Target, antibiotic biosynthesis monooxygenase from Actinomycetes (possibly one domain of it): MLVLNRFLVPPDTQDDFREQAHAALAALAGCPGYLSGRLARALEDTAAWTLVTEWESVGAYRRALGNFDVKVHATPLLARSLDEPSAFETLAAAGPGEPVTETASDRAAESWR
Starting binder, a minibinder of 75 residues: GEEIEEIVERALEQFHFDDDDEREFFLDVLEILIAAAEKGEIEDLEEVFDSFSTWYRIYKRIRDLDDEEEFRRLR

A model of the two together, with the target as the first chain:
Amino acid sequence: MLVLNRFLVPPDTQDDFREQAHAALAALAGCPGYLSGRLARALEDTAAWTLVTEWESVGAYRRALGNFDVKVHATPLLARSLDEPSAFETLAAAGPGEPVTETASDRAAESWR
Amino acid sequence: GEEIEEIVERALEQFHFDDDDEREFFLDVLEILIAAAEKGEIEDLEEVFDSFSTWYRIYKRIRDLDDEEEFRRLR
Repeated sequence: MLVLNRFLVPPDTQDDFREQAHAALAALAGCPGYLSGRLARALEDTAAWTLVTEWESVGAYRRALGNFDVKVHATPLLARSLDEPSAFETLAAAGPGEPVTETASDRAAESWR
Repeated sequence: GEEIEEIVERALEQFHFDDDDEREFFLDVLEILIAAAEKGEIEDLEEVFDSFSTWYRIYKRIRDLDDEEEFRRLR
């Protein structure tokens, strides 16, 4: 599953934000069930940033959020996220030149909204 | 200080916590955000409360999704 957090970062604070994001990624990367993560900035709007992490499950991500190092080093950054949906199930993926791999939905989504 | 105690009381009054473990989790988060403000990483204590409010909503949605995932595994 993917977690996508978006941020609006004033230009004067971007160096500090990058340092916080590095610490956040390091803490998250140390947790069981972490698969990958990327910090990125929008090419069209340098104030728009995103942190994208991949996890084995929602439960793995939630347990990471309870971890002491994550609370200290990641939570202050994550609390700056735009208030919007951030957790996504992976439904399809493809590597370079590979067939599309599909994953069955893990939710009874329409009944649980 | 008294300002910090006031923010903690405000959070306890405004937000619902399902049990003592969840309350302790969110109080830990609030303390961490207050410490960030004291270092100048957050502009002031009202911004701490706004960040806490945002995080409370984000985390509760993640918890609800995790609970749904657990329910499906029990089937």

The site lay mostly on two target helices, one running from Val58 to Gly66 and one from Lys71 to Arg80, with the loop after Arg80 and a patch around Arg107 at the edges. It mixed greasy surface (Leu65, Pro76, Ala79) with charge (Arg62, Lys71, Asp83). The binder met it with helices 2 and 3. On helix 2, Asp28 paired with the target's Lys71, and Ile32 lay against the target's Lys71, Val72 and Pro76. On helix 3, Trp55 covered target Leu65, Thr75, Leu78 and Ala79, while Asp66 and Asp67 paired with target Arg62.

Everything here, structures and effects alike, was the output of a prediction model; no binding was measured.

## Step 1: R63K/R72I/R75Q

In the R63K/R72I/R75Q variant, predicted recognition of the target was about equal to that of the template, which stayed unchanged. Lys63 kept the positive charge and the contact Arg63 had made with the target's Arg62. Ile72 lost a hydrogen bond to the backbone of target Asp106 and most of its contact there. Residue 75 touched nothing before or after. Position 72 seemed to be a tolerant edge of the interface.

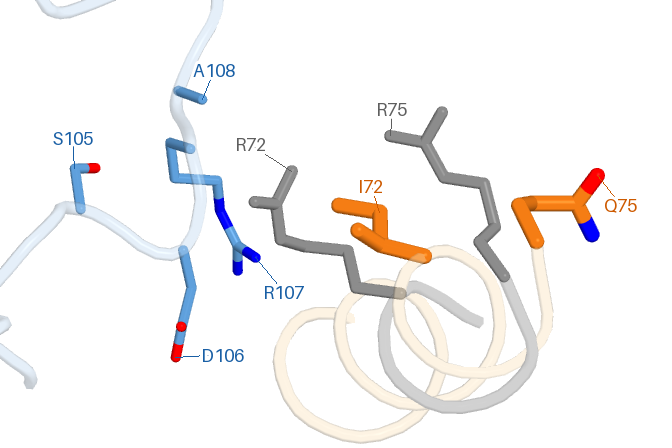
Close-up of R72I and R75Q (old side chains gray, new ones orange) near target Ser105, Asp106, Arg107 and Ala108 (blue). Dashes in these pictures mark polar contacts in a single prediction; some don't hold up in repeat predictions, and the text doesn't count them.

## Step 2: R63Y/D67Y/E69K

The R63Y/D67Y/E69K variant bound the target far worse, probably, and the template stayed. Asp67 had paired with the target's Arg62; Tyr67 found no steady partner. Glu69 had bonded to the backbone of target Val58, whereas Lys69 turned to target Asp106. Tyr63 still lay against Arg62. A likely reason is the loss of negative charge facing Arg62, though the three edits were not separated.

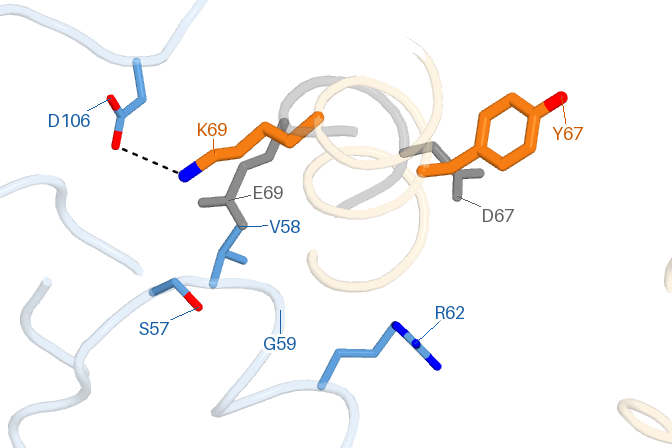
Close-up of E69K and D67Y, with target Ser57, Val58, Gly59, Arg62 and Asp106.

## Step 3: A11V/T54N

Relative to the template, A11V/T54N was predicted to bind better, and both edits were carried forward. Thr54, on helix 3, had only grazed the target's Ala79, Ser81 and Asp83. Asn54 hydrogen-bonded to the backbone of target Ala79 and Ser81, where the helix gave way to loop. Its polar amide plausibly suited that exposed backbone. Residue 11 touched nothing in either form, but the pair was never split, so the credit remained shared.

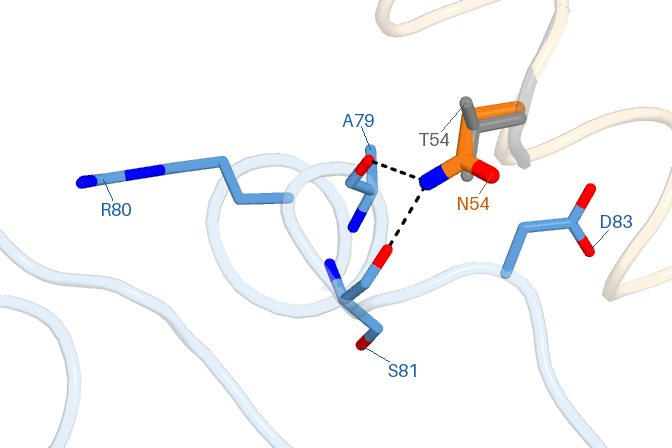
Close-up of T54N, with target Ala79, Arg80, Ser81 and Asp83.

## Step 4: I62V/D66E

In the I62V/D66E variant, predicted recognition was about equal to that of the template, which was kept. Val62 held the contacts of Ile62 with the target's Tyr61 and Arg62 and added Leu65. Glu66 kept the salt bridge to target Arg62 but gave up the hydrogen bond to the backbone of Gly59, and the neighboring Asp67 lost its own pairing with Arg62. The retained negative charge at 66 may have cushioned those losses.

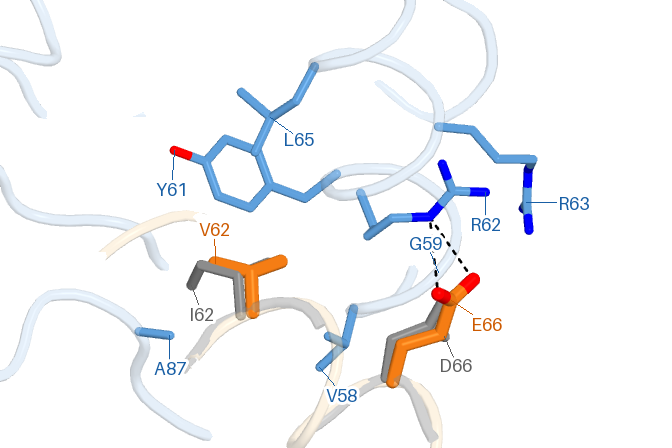
Close-up of I62V and D66E, with target Val58, Gly59, Tyr61, Arg62, Arg63, Leu65 and Ala87.

## Step 5: S51L/W55F/I58Q

The S51L/W55F/I58Q variant bound the target better, probably, and all three edits joined the template. Leu51 now covered target Ala79 and Arg80, where Ser51 had made slight contact. Phe55 kept Thr75 and Ala79 but let go of Leu65 and Leu78. Gln58 hydrogen-bonded to the side chain and backbone of target Ser81, which Ile58 had no means to do. Nearby, Glu47 formed a salt bridge with target Arg80, and the backbone of Glu41 bonded to the same residue. Matching greasy to greasy and polar to polar is a plausible reason, but no single edit could be credited.

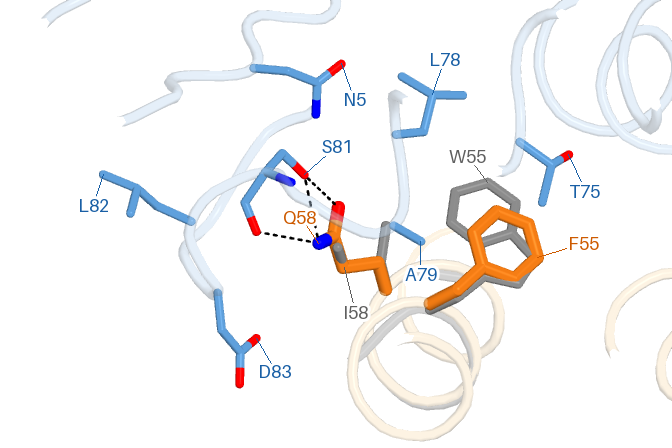
Close-up of W55F and I58Q, with target Asn5, Thr75, Leu78, Ala79, Ser81, Leu82 and Asp83.

## Step 6: E41F/L51F/R61K

Relative to the template, E41F/L51F/R61K was predicted to bind worse, so none was kept. Phe41 gained contact with the target's Gln20, Pro76, Leu77 and Arg80, and Phe51 covered the same residues as Leu51. Against that, Lys61 lost the salt bridge to target Asp83 and the hydrogen bond to the backbone of Glu84 that Arg61 had made, and Glu47 lost its pairing with Arg80. The added greasy contact perhaps did not repay the lost polar links.

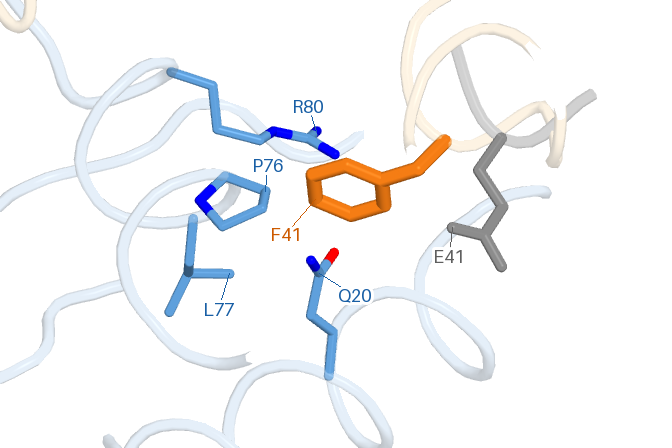
Close-up of E41F, with target Gln20, Pro76, Leu77 and Arg80.

## Step 7: I32Q/F55Q/Q58Y

In the I32Q/F55Q/Q58Y variant, predicted recognition was far poorer than in the template, which stayed. The binder also settled in a different pose, so contacts could not be compared one for one. Gln32 swapped the greasy contact of Ile32 for a hydrogen bond to target Lys71. Gln55 bonded to Thr75 and to the backbone of Lys71, and Tyr58 reached Asn5 and Tyr61. Two greasy side chains had become polar in the middle of the interface, which probably weakened it.

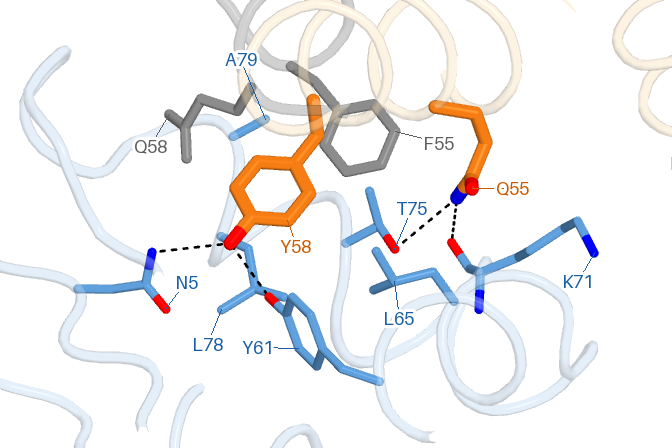
Close-up of Q58Y and F55Q, with target Asn5, Tyr61, Leu65, Lys71, Thr75, Leu78 and Ala79.

## Step 8: I7L/E31G

The I7L/E31G variant bound the target about equally, probably, and the template was left alone. Residue 7 on helix 1 and residue 31 on helix 2 had no steady target contact before or after. With nothing altered at the interface, little change was to be expected.

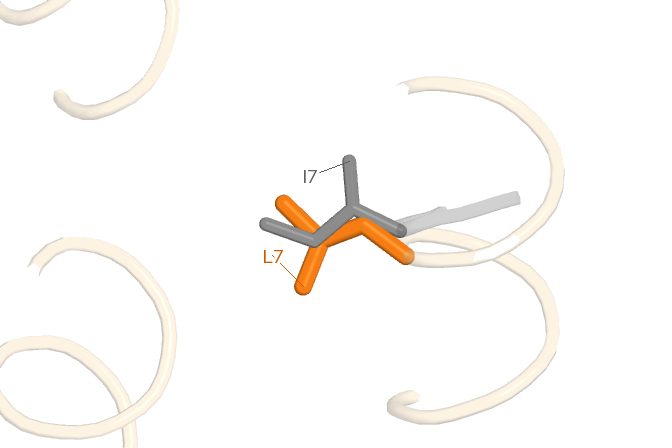
Close-up of I7L, with no target residue close enough to be drawn.

## Step 9: D21E/R63S

Relative to the template, D21E/R63S probably bound about the same, and neither edit was adopted. Ser63 replaced the broad contact of Arg63 with a hydrogen bond to the target's Arg62. Residue 21 stayed clear of the target. Removing a positive charge beside Arg62 may have offset the smaller contact.

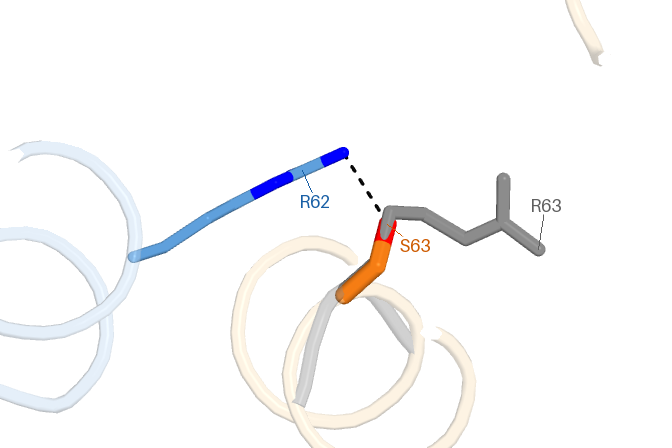
Close-up of R63S, with target Arg62.

## Step 10: F25I/D66G/E69L

In the F25I/D66G/E69L variant, predicted recognition was poorer than in the template, which stayed. Gly66 lost the salt bridge to target Arg62 and the hydrogen bond to the backbone of Gly59. Leu69 still touched Val58 but could not bond to its backbone. Ile25 kept only Gly66 of the target's Leu65, Gly66 and Lys71. Loss of the acidic side chains facing Arg62 and Val58 was a likely cause, with F25I not ruled out.

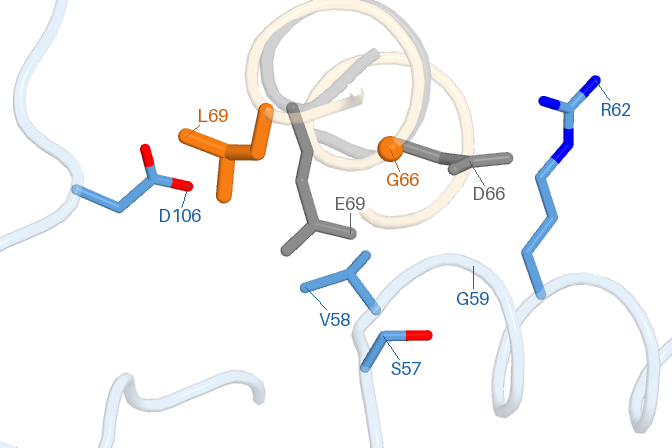
Close-up of E69L and D66G, with target Ser57, Val58, Gly59, Arg62 and Asp106.

## Step 11: D21E/E70R

The D21E/E70R variant bound the target about equally, probably, leaving the template as it was. Arg70 came near the target's Arg62, like charge facing like, and Arg72 lost a salt bridge to target Glu110. Glu21 made no contact. These changes looked unfavorable, and the contacts did not explain why they cost so little.

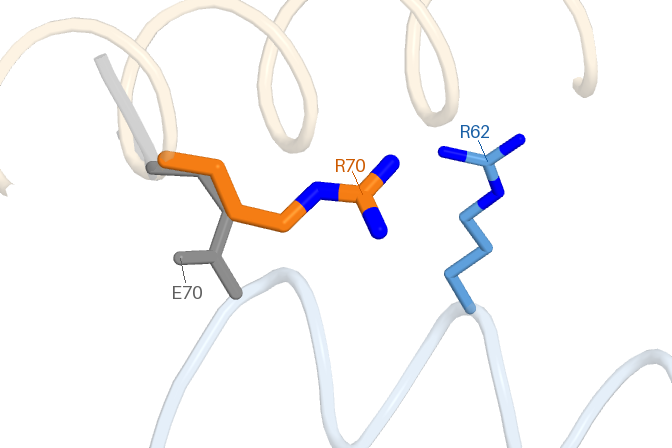
Close-up of E70R, with target Arg62.

## Step 12: D21E/F25T/A36L

Relative to the template, D21E/F25T/A36L probably bound about the same, and nothing was carried forward. Thr25 kept only faint contact with the target's Leu65, Gly66 and Lys71. Elsewhere Leu36 reached Pro76, and Glu21 formed a salt bridge with Arg62. Those gains may have made up for the smaller side chain at 25.

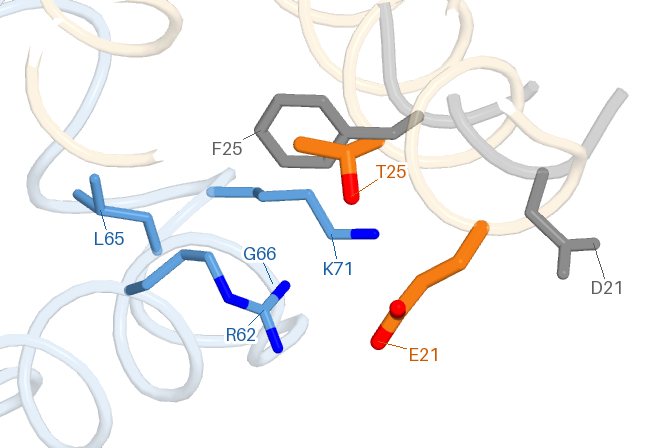
Close-up of F25T and D21E, with target Arg62, Leu65, Gly66 and Lys71.

## Step 13: D21E/A36L/L65I

In the D21E/A36L/L65I variant, predicted recognition was about equal to that of the template, which was kept. Leu36 again met target Pro76, but Ile32 gave up its own contact there. Ile65 leaned more firmly on Val58 than Leu65 had, and Glu21 touched nothing. One greasy contact probably stood in for another.

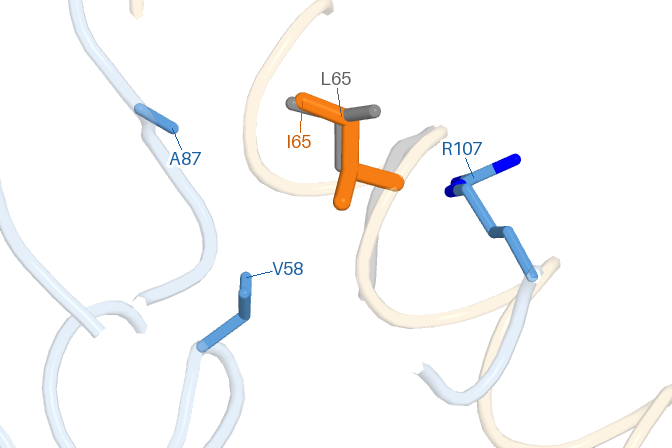
Close-up of L65I, with target Val58, Ala87 and Arg107.

## Step 14: D28E/L51W

The D28E/L51W variant bound the target worse, probably, and the template stayed. Glu28 kept the salt bridge to the target's Lys71. Trp51 held Arg80 but lost Ala79, and both Glu47 and the backbone of Glu41 lost their bonds to Arg80. The bulk of Trp may have disturbed this corner, though D28E was not tested alone.

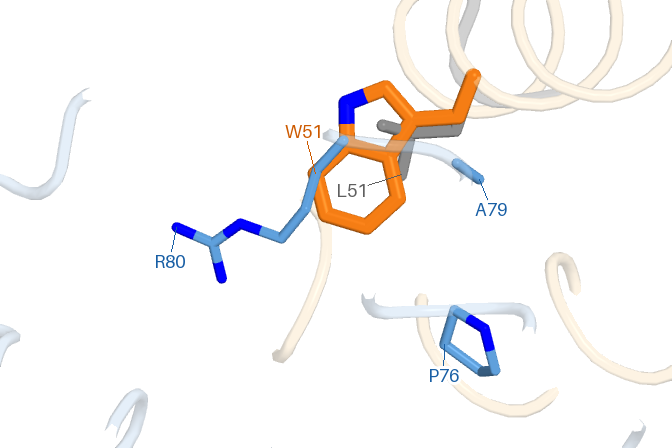
Close-up of L51W, with target Pro76, Ala79 and Arg80.

## Step 15: Q58Y/D66Y

Relative to the template, Q58Y/D66Y was predicted to bind worse, and both edits were dropped. Tyr58 exchanged the hydrogen bonds to target Ser81 for others to Asn5 and Tyr61. Tyr66 moved to Asp106 and Glu110, abandoning the salt bridge to Arg62 and the bond to the backbone of Gly59. An uncharged ring could not replace the charge of Asp66, a likely part of the loss.

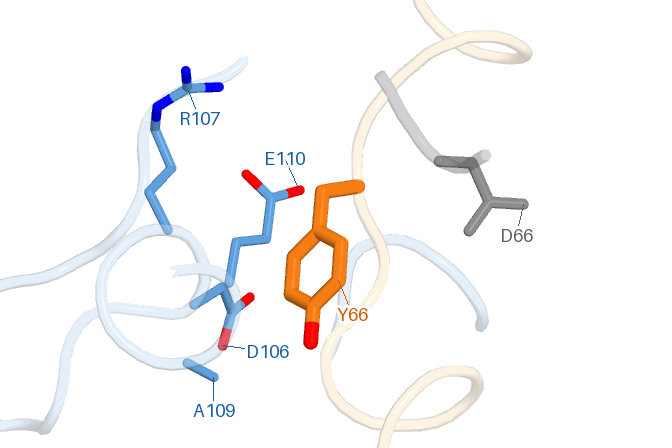
Close-up of D66Y, the old binder laid onto the new pose, with target Asp106, Arg107, Ala109 and Glu110.

## Step 16: I32F/L51R/E68G

In the I32F/L51R/E68G variant, predicted recognition was far poorer than in the template, which remained in place. Phe32 lost the target's Pro76, and Gly68 lost the salt bridge to Arg107. Arg51 still lay against Ala79 and Arg80, but Glu47 no longer paired with Arg80. Putting positive charge beside Arg80 was probably unhelpful; the shares of the three edits stayed unknown.

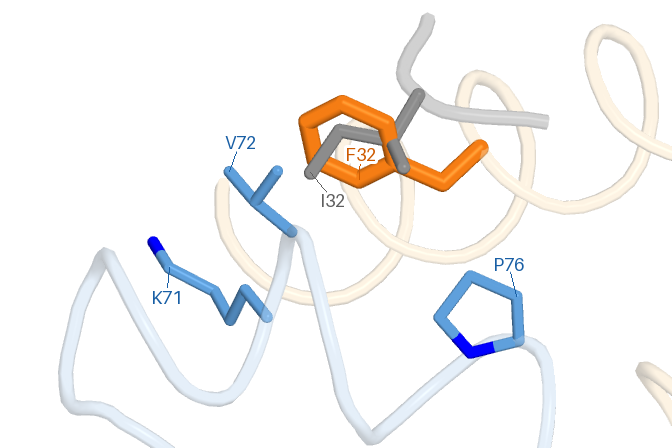
Close-up of I32F, with target Lys71, Val72 and Pro76.

## Step 17: Q14E/D21E/E70R

The Q14E/D21E/E70R variant bound the target about equally, probably, so the template did not change. Residues 14 and 21 made no contact. Arg70 again sat near the target's Arg62, and the hydrogen bond from Tyr59 to Arg62 and the salt bridge from Arg72 to Glu110 were lost. As before with E70R, the contacts did not account for the steady result.

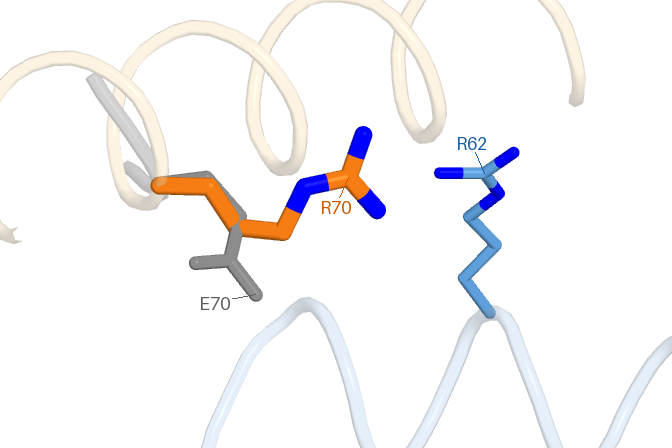
Close-up of E70R, with target Arg62.

## Step 18: F25Y/N54D/E68Q

Relative to the template, F25Y/N54D/E68Q probably bound about the same, and the template stood. Tyr25 kept the target's Leu65 and Lys71 and added a hydrogen bond to the backbone of Leu65. Asp54 lost the backbone bonds of Asn54, and Gln68 kept a hydrogen bond to Arg107 in place of the salt bridge. The gain at 25 may have balanced the loss at 54.

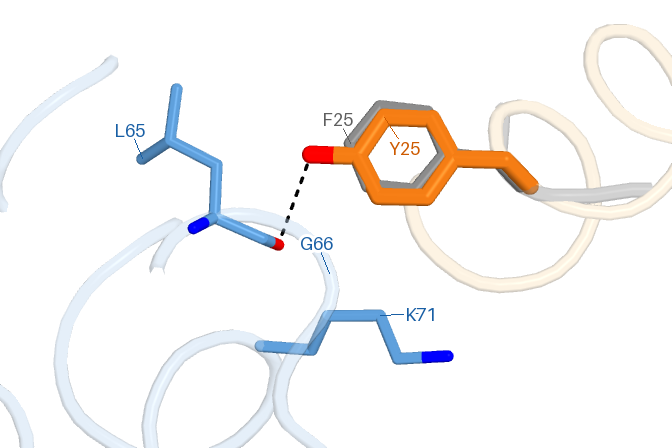
Close-up of F25Y, with target Leu65, Gly66 and Lys71.

## The final design

The best design overall was the template from step 5, carrying A11V/T54N and S51L/W55F/I58Q. It was predicted to bind far better than the start, with a confident modelled interface; whether it binds in reality was unknown.

Final binder: GEEIEEIVERVLEQFHFDDDDEREFFLDVLEILIAAAEKGEIEDLEEVFDLFSNFYRQYKRIRDLDDEEEFRRLR

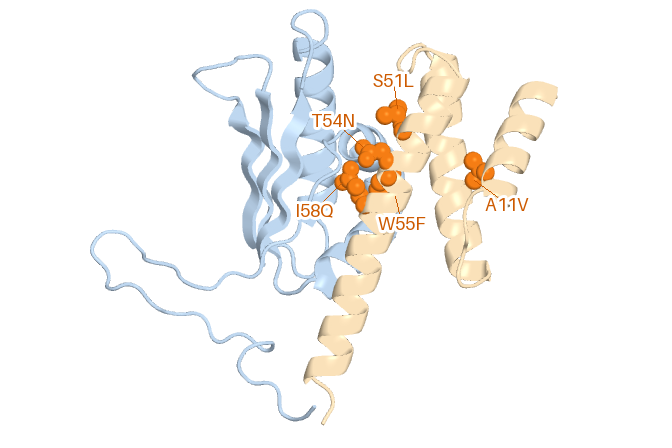
The whole final complex, target pale blue and binder pale orange, with the side chains that differ from the start as orange spheres.

## What this target wanted from a binder

The predictions favored acidic side chains toward the target's Arg62 and Val58. At 66, Asp and Glu served, while Gly and Tyr appeared only in poorer variants; Asp67 and Glu69 also looked worth keeping. Greasy side chains suited the center: Ile32 and Phe55 against Lys71, Val72, Thr75, Pro76 and Ala79, with Gln at both positions in a much poorer variant.

Around Ala79 to Ser81, a medium greasy residue at 51 and amides at 54 and 58 came with the predicted gains. Phe, Trp and Arg at 51, and Tyr at 58, came only with predicted losses, always alongside other edits. Arg61 seemed a better match than Lys for Asp83 and the backbone of Glu84, with the same doubt.

Positions 21, 36, 70 and 72 tolerated change, as did 63 when Lys or Ser was used. Position 25 accepted Thr or Tyr. The things to avoid, as the predictions had it, were stripping negative charge from around Arg62, placing polar groups at the greasy center, and adding bulk or positive charge beside Arg80.